Scientist: The target is ubiquitin-like protein 5: IDLRKEMIEVNCIDRLGKMTKVRCSESDTIGDLKELVADQVGTSAERIILKKWYTVFKDHICLRDYEITHLFEIEIYYK

The starting antibody Fv, numbered sequentially along each chain, is: VH: QVQLVQSGGGLVKPGGSLRLSCAASGFNLEYFPMSWIRQAPGKGLEWVSDINDDGDDIEYADFVKGRLTISRDNVKNSMYLHMNSLRVEDTAVYYCARNSFSGLVWGQGTLVTVSA VL: EIVMTQSPGTLSLSPGETATLSCRASQMDENIKAAWYQQRRGQAPRLLIYGTSNRDTDTPDRFRGSGSGTDFILTISRLEPEDFAVYYCQYRSSGTFTFGQGTKLEIK

A model of the two together, with the target as the first chain:
């Protein structure tokens, strides 16, 4: 366990307004976050698109690099 | 620390050209959309242009009329404003800004003076 | 084409007092969020408040943002000398944003 890992909660909201709260680390990638979301909503991670406004988050970039912080609202779209 | 350092301003005659530069440090420019905003002496903030993270979605204010061109070089971690056909009314401090989801992160500003 | 209108244009107060600055968007939008920036004389603007009510990292807790719908408020309690500056609100929605015209907070 990496004790320097900072845990945050991200609020993932779909087009119907359904909220999924996901506990993750700032060091996780967007790809890692997609896996966590997929487990909770019952789909595969590759079918998930995570966005904020007109920005489509890229899988290999860490949450910290996008400055995604605790209680950040992310939009879920499905392929 | 997140920082935007600007350069390239100065005094130019009407009809002249300048290139403004904005160098990012402490973050990767490629993750964020960027903006140019200007402020004429004693006036408020006026949006000039936006460019998305990949550089393929660009918007300009109507007053630009093709005279100003925004660009970015993500390898150099920099953004530019190419200014042509400058007019006296373009006199302003020009700010570059990172368009973060929480809000704008501002550079220090670069004065452009257009005077005969 | 959202216009942000700030009021008052100028607010004259003394240190220690409480300032209330208003910002109104010209159209109703379900998820309107506002940001607030402070600009001291001769300096670039800096972010104070984002998402209507969240303080940026370096923003003192005497700065409080609130609002909903089209109406947004910045409240500055226990004014310090350094708080006398120009304040801009910014409308942010789906990548679109505009600035209000500013409110000058000046020392009485």
């Amino acid at each position: 366990i990496d004790l320097r890992k900072e845990m945050i909660e991200v609020n993932c909201i779909d087009r119907l307004g359904k909220m999924t709260k996901v506990r993750c680390s700032e060091s996780d990638t967007i790809g890692d976050l997609k896996e966590l979301v997929a487990d909770q909503v019952g789909t595969s991670a590759e079918r998930i698109i995570l966005k904020k406004w007109y920005t489509v988050f890229k899988d290999h970039i860490c949450l910290r690099d996008y400055e995604i912080t605790h209680l950040f609202e992310i939009e879920i779209y499905y392929k | 620390q997140v920082q935007l350092v600007q350069s390239g301003g100065g005094l130019v005659k009407p009809g002249g050209s300048l290139r403004l530069s904005c160098a990012a440090s402490g973050f990767n420019l490629e993750y964020f959309p960027m903006s140019w905003i200007r402020q004429a002496p004693g006036k408020g903030l006026e949006w000039v242009s936006d460019i998305n993270d990949d550089g393929d979605d660009i918007e300009y204010a109507d007053f630009v009329k093709g005279r100003l061109t925004i660009s970015r070089d993500n390898v150099k971690n920099s953004m530019y404003l190419h200014m042509n056909s400058l007019r006296v009314e373009d006199t302003a401090v020009y700010y570059c800004a990172r368009n973060s989801f929480s809000g704008l992160v501002w550079g220090q500003g670069t004065l452009v003076t257009v005077s005969a | 084409e959202i216009v942000m209108t700030q009021s008052p244009g100028t607010l004259s107060l003394s240190p220690g007092e409480t300032a209330t600055l208003s910002c109104r968007a010209s159209q109703m939008d379900e998820n309107i969020k506002a940001a607030w920036y402070q600009q001291r004389r001769g300096q670039a603007p800096r972010l104070l408040i984002y998402g209507t009510s969240n303080r940026d990292t370096d923003t003192p807790d005497r700065f409080r943002g609130s609002g909903s719908g089209t109406d947004f408020i910045l409240t500055i309690s226990r004014l310090e000398p350094e708080d006398f500056a120009v304040y801009y609100c910014q409308y942010r929605s789906s990548g679109t944003f505009t600035f209000g015209q500013g409110t000058k907070l000046e020392i009485k």

Colleague: Every structure here is a model of the complex, and every binding outcome is a prediction rather than a measurement.

Scientist: Is VH F32→W expected to enhance or reduce affinity?

Colleague: It is expected to enhance it, and this becomes the working design. Both rings lie against target Y66 and E67 from CDR-H1, so the larger indole probably covers the same patch more fully.

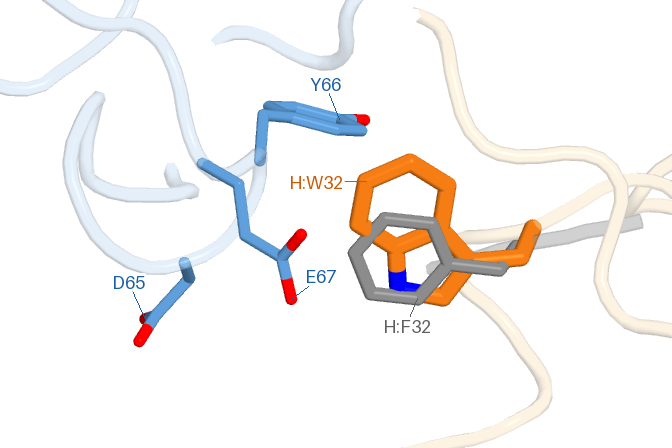
VH F32→W beside target D65, Y66 and E67, with the old side chain gray, the new one orange and target residues blue. Only one of the repeated predictions is pictured each time, with dashes for its possible hydrogen bonds; only those that persist from model to model count as bonds in the text.

Scientist: How does VH W32→H/D53→F/F101→I with VL S94→W affect affinity?

Colleague: Predicted affinity falls sharply, so the variant is dropped. It has no reliable pose from which to read new contacts. The substitutions remove the VH D53 charge that pairs with target K58 and shrink two interface aromatics, but the blame cannot be divided.

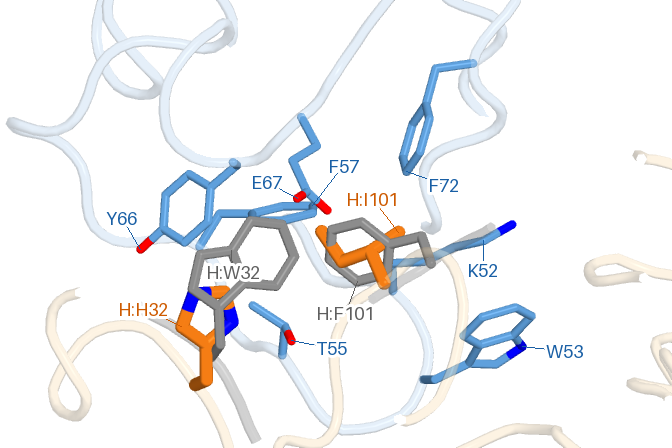
VH F101→I/W32→H with target K52, W53, T55, F57, Y66, E67 and F72.

Scientist: Where does VH S100→H with VL K33→F land relative to the working design?

Colleague: Below it in predicted binding, so neither is kept. The histidine hydrogen-bonds to target E67 and the phenylalanine meets target W53, where the old residues touch little or nothing. However, the pose shifts and VH Y31 leaves target Y66, which may outweigh the gains.

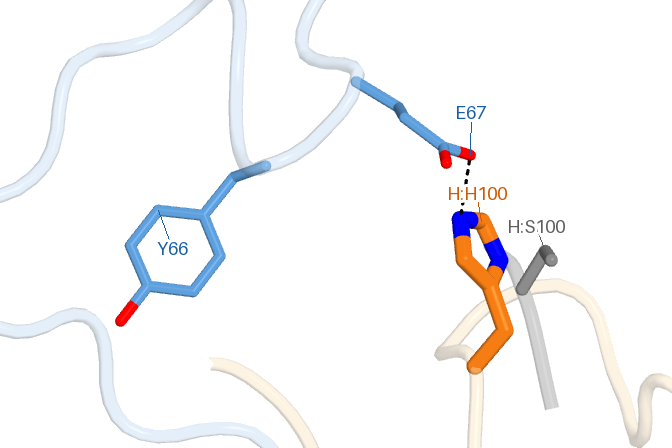
VH S100→H with target Y66 and E67.

Scientist: Is binding up, down or flat after VH Y31→A/F101→Y?

Colleague: Up, by prediction, and both carry forward. In CDR-H3, tyrosine keeps the packing against target K52, T55, F57 and F72, gives up W53, and adds a hydrogen bond to the Y66 backbone, presumably through its hydroxyl. Alanine retains only target Y66, while VH N28 takes over D65 and VH E30 reaches H60 and I61. Either substitution could supply the gain.

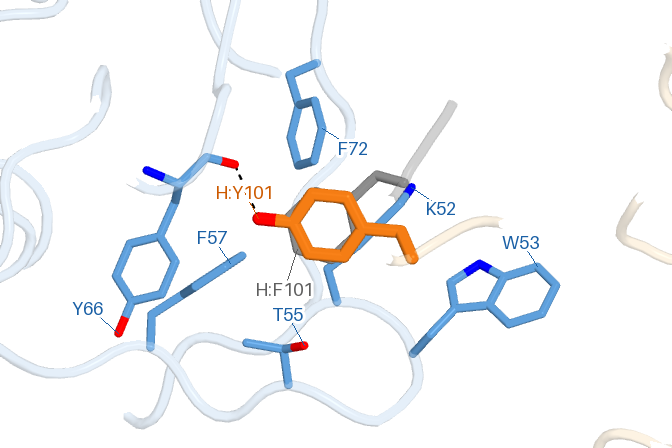
VH F101→Y among target K52, W53, T55, F57, Y66 and F72.

Scientist: Will the target be bound less tightly after VL K33→F alone?

Colleague: No, about equally tightly in the model, so the working design stands. Neither residue at this CDR-L1 position makes lasting contact with the target.

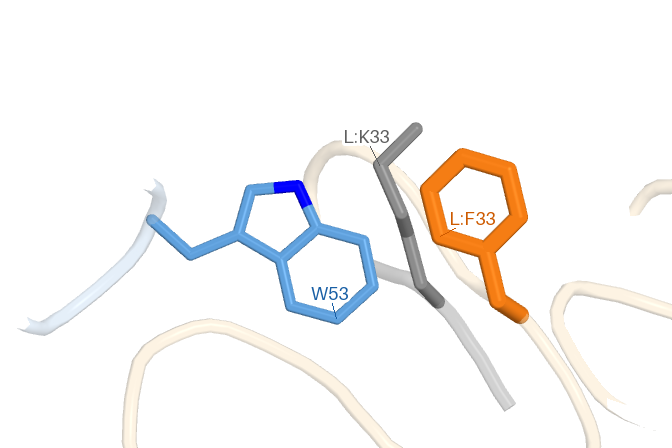
VL K33→F with target W53.

Scientist: Should VH D54→E/Y101→G with VL G51→A enhance or reduce affinity?

Colleague: It is expected to reduce it greatly, and is discarded. Glycine has no side chain to replace the tyrosine's packing and hydrogen bond. Glutamate keeps the charge but loses the salt bridge to target K58, suggesting that length matters there. The new alanine touches target W53, evidently without compensating.

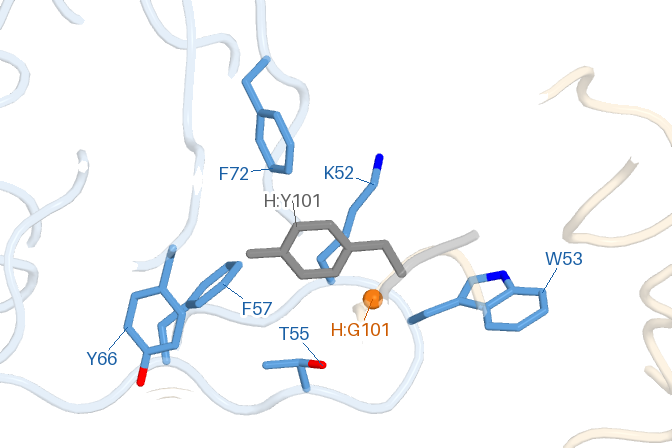
VH Y101→G with target K52, W53, T55, F57, Y66 and F72.

Scientist: What does VH Y101→R with VL S93→T do to affinity?

Colleague: No discernible effect is predicted, and neither is adopted. Arginine loses target T55 and F57 but still lies along K52 and F72, and hydrogen-bonds to the backbone of Y66 and E67. A long side chain with a donor at its tip can apparently stand in for tyrosine. The threonine loses serine's backbone hydrogen bond to target Y54.

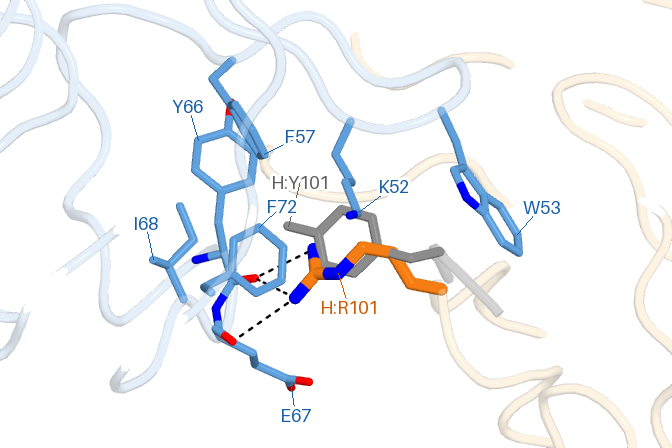
VH Y101→R with target K52, W53, F57, Y66, E67, I68 and F72.

Scientist: Where does VL S93→T land by itself?

Colleague: On par with the working design in predicted binding, so serine stays. The backbone hydrogen bond from this CDR-L3 position to target Y54 again gives way to a glancing contact, so that bond seems to contribute little.

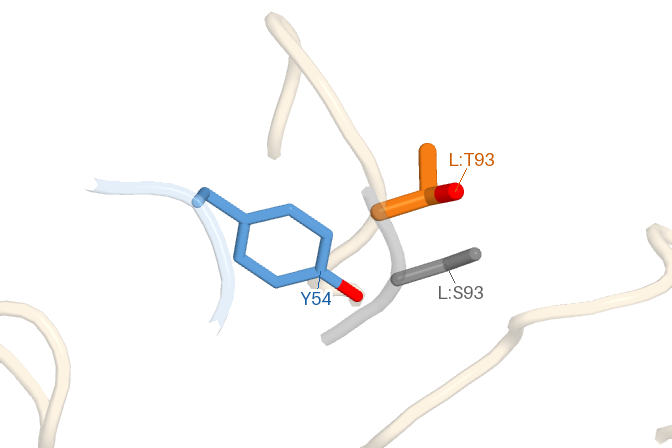
VL S93→T beside target Y54.

Scientist: Up, down or flat after VH P33→G/S102→N with VL K33→F/S94→E?

Colleague: Predicted binding is up, and all four enter the working design. VL E94 rests against target Y54, as serine does, and adds a backbone hydrogen bond, which need not depend on its charge. The other positions make no consistent contact before or after. They might alter loop shape, so glutamate cannot take sole credit.

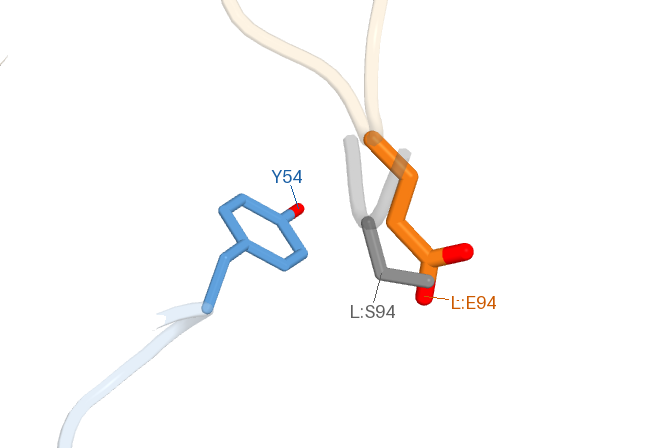
VL S94→E beside target Y54.

Scientist: Is the target held less tightly after VH W32→L/D54→E with VL E94→W?

Colleague: Yes, far less tightly by prediction, and the variant is set aside. In the working design, VH W32 covers target Y66 and E67 and hydrogen-bonds to the D65 backbone, which leucine's side chain cannot do. The contacts of VH D54 with target K58 and VL E94 with Y54 are also at risk, but no dependable pose emerges to show what fails.

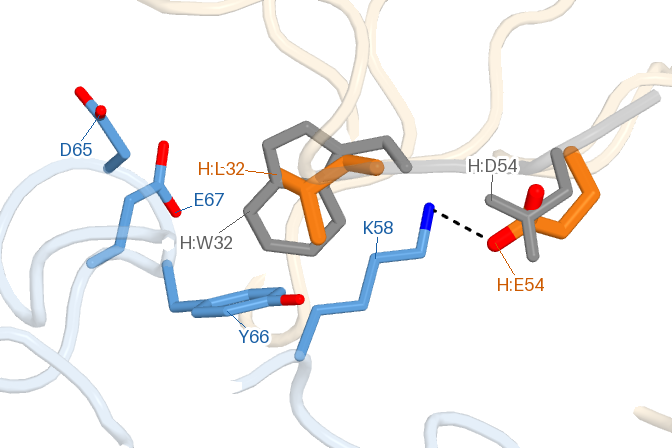
VH W32→L/D54→E with target K58, D65, Y66 and E67.

Scientist: Is VL N31→A/I32→D affinity-enhancing or affinity-reducing?

Colleague: It is expected to be neither, and is not retained. These CDR-L1 positions have no steady hold on the target in either form. Contacts appear elsewhere, including VL F33 against target W53, without evident benefit.

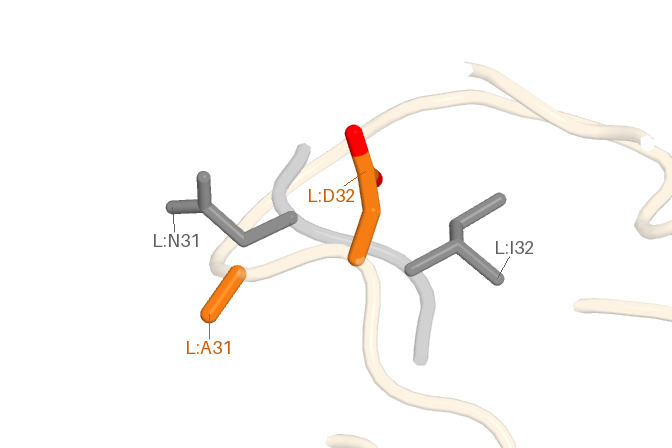
VL N31→A/I32→D, with no target residue near enough to draw.

Scientist: How does affinity respond to VH S100→H/G103→Y with VL I32→D?

Colleague: Computed affinity increases, making this the working design. The histidine settles against target E67, where serine makes no stable contact, while VH Y103 and VL D32 do not engage the target. Elsewhere, VH N102 and VL N31 gain target W53 and VH A31 gains I61, although VH N28 loses a hydrogen bond to D65. Since the same histidine appears in an earlier losing variant, the accompanying residues seem to matter.

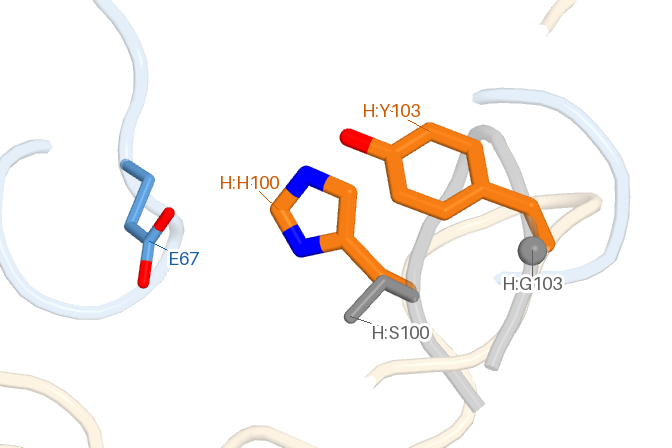
VH S100→H/G103→Y with target E67.

Scientist: Where does VH N102→G stand against that design?

Colleague: Below it in modeled affinity, so asparagine stays. Glycine only grazes target W53, where asparagine packs, and VL E94 loses its packing against target Y54. Less coverage of those rings, perhaps with a looser CDR-H3, is a plausible cause.

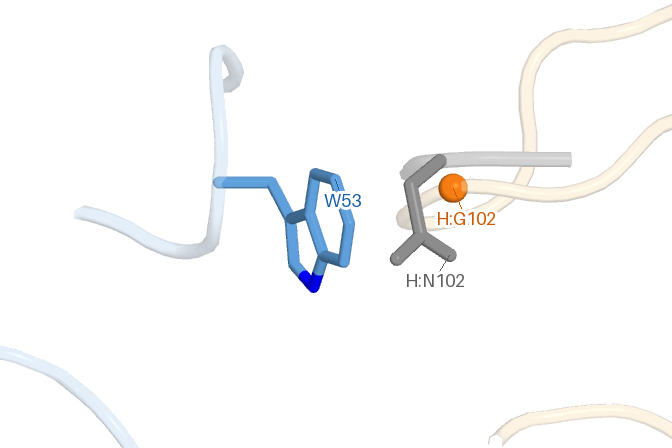
VH N102→G beside target W53.

Scientist: Does binding go up, go down or stay flat with VH D53→K?

Colleague: It goes far down in the prediction, and aspartate is kept. This CDR-H2 residue forms a salt bridge with target K58, whereas the lysine variant finds no convincing pose. Replacing an attraction with two neighboring positive charges is the likely reason.

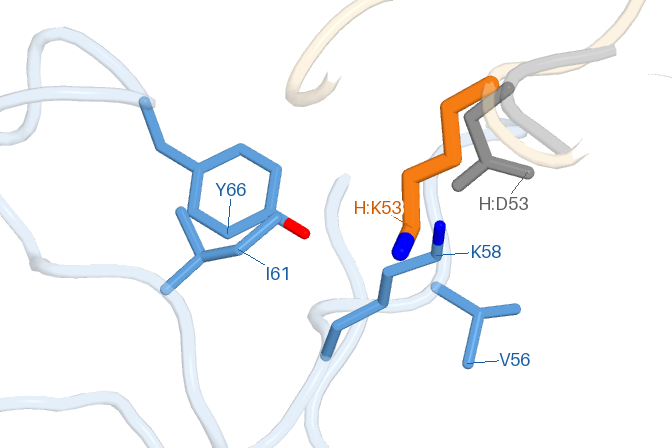
VH D53→K, overlaid on the earlier design's pose, with target V56, K58, I61 and Y66.

Scientist: Will binding be less tight after VH H100→S/Y101→H with VL S93→T?

Colleague: Yes, it is predicted to weaken, leaving the working design unchanged. Serine gives up target E67. VH H101 gains target W53 and a hydrogen bond to T55, but loses F72 and the Y66 backbone, perhaps because it is too short. A backbone hydrogen bond to target Y54 also passes from VL E94 to VL R92. The threonine is neutral alone in an earlier background, which points toward the VH pair.

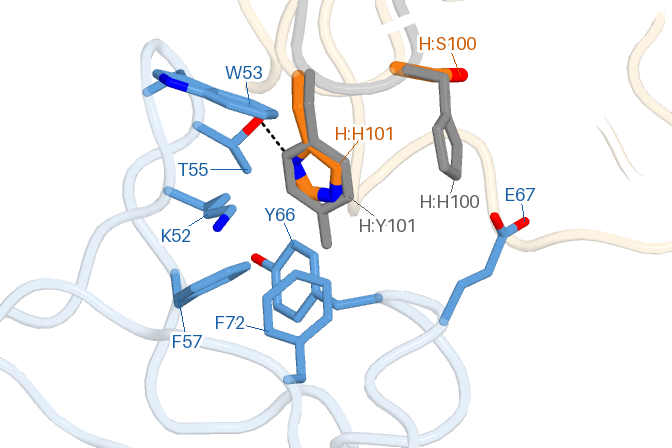
VH Y101→H/H100→S with target K52, W53, T55, F57, Y66, E67 and F72.

Scientist: Which design comes out best overall?

Colleague: The one carrying VH Y31→A/F32→W/P33→G/S100→H/F101→Y/S102→N/G103→Y and VL I32→D/K33→F/S94→E. It is predicted to bind far better than the start, with a confidently modeled interface. Its sequence is: VH: QVQLVQSGGGLVKPGGSLRLSCAASGFNLEAWGMSWIRQAPGKGLEWVSDINDDGDDIEYADFVKGRLTISRDNVKNSMYLHMNSLRVEDTAVYYCARNHYNYLVWGQGTLVTVSA VL: EIVMTQSPGTLSLSPGETATLSCRASQMDENDFAAWYQQRRGQAPRLLIYGTSNRDTDTPDRFRGSGSGTDFILTISRLEPEDFAVYYCQYRSEGTFTFGQGTKLEIK

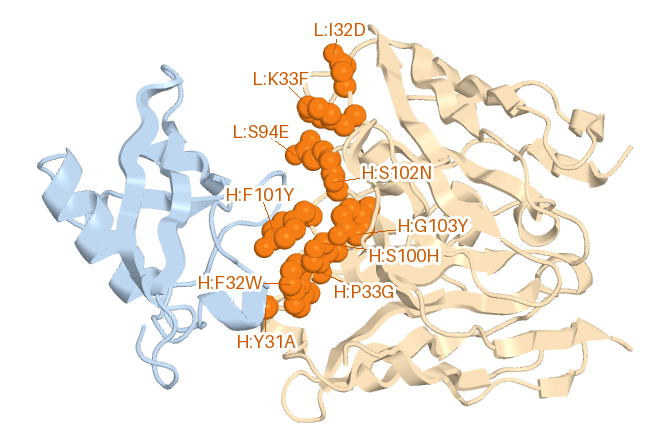
The final complex, with the target pale blue, the binder pale orange and side chains that differ from the start as orange spheres.

Scientist: What does this target want from a binder?

Colleague: The predictions favor aspartates at VH 53 and 54 facing target K58, and a large aromatic, preferably tryptophan, at VH 32 over target Y66 and E67. Target E67 also pairs with VH R98 and touches VH H100. At VH 101 they favor a side chain long enough to reach target F72 and donate a hydrogen bond to the Y66 backbone, with tyrosine and arginine apparently comparable. Target W53 and Y54 are covered by VH N102 and the VL loops, including VL E94.

They argue against a positive charge at VH 53 and glycine at VH 102. Smaller side chains at VH 32 or 101, glutamate at VH 54 and tryptophan at VL 94 also look unfavorable, though that evidence comes only from combined substitutions.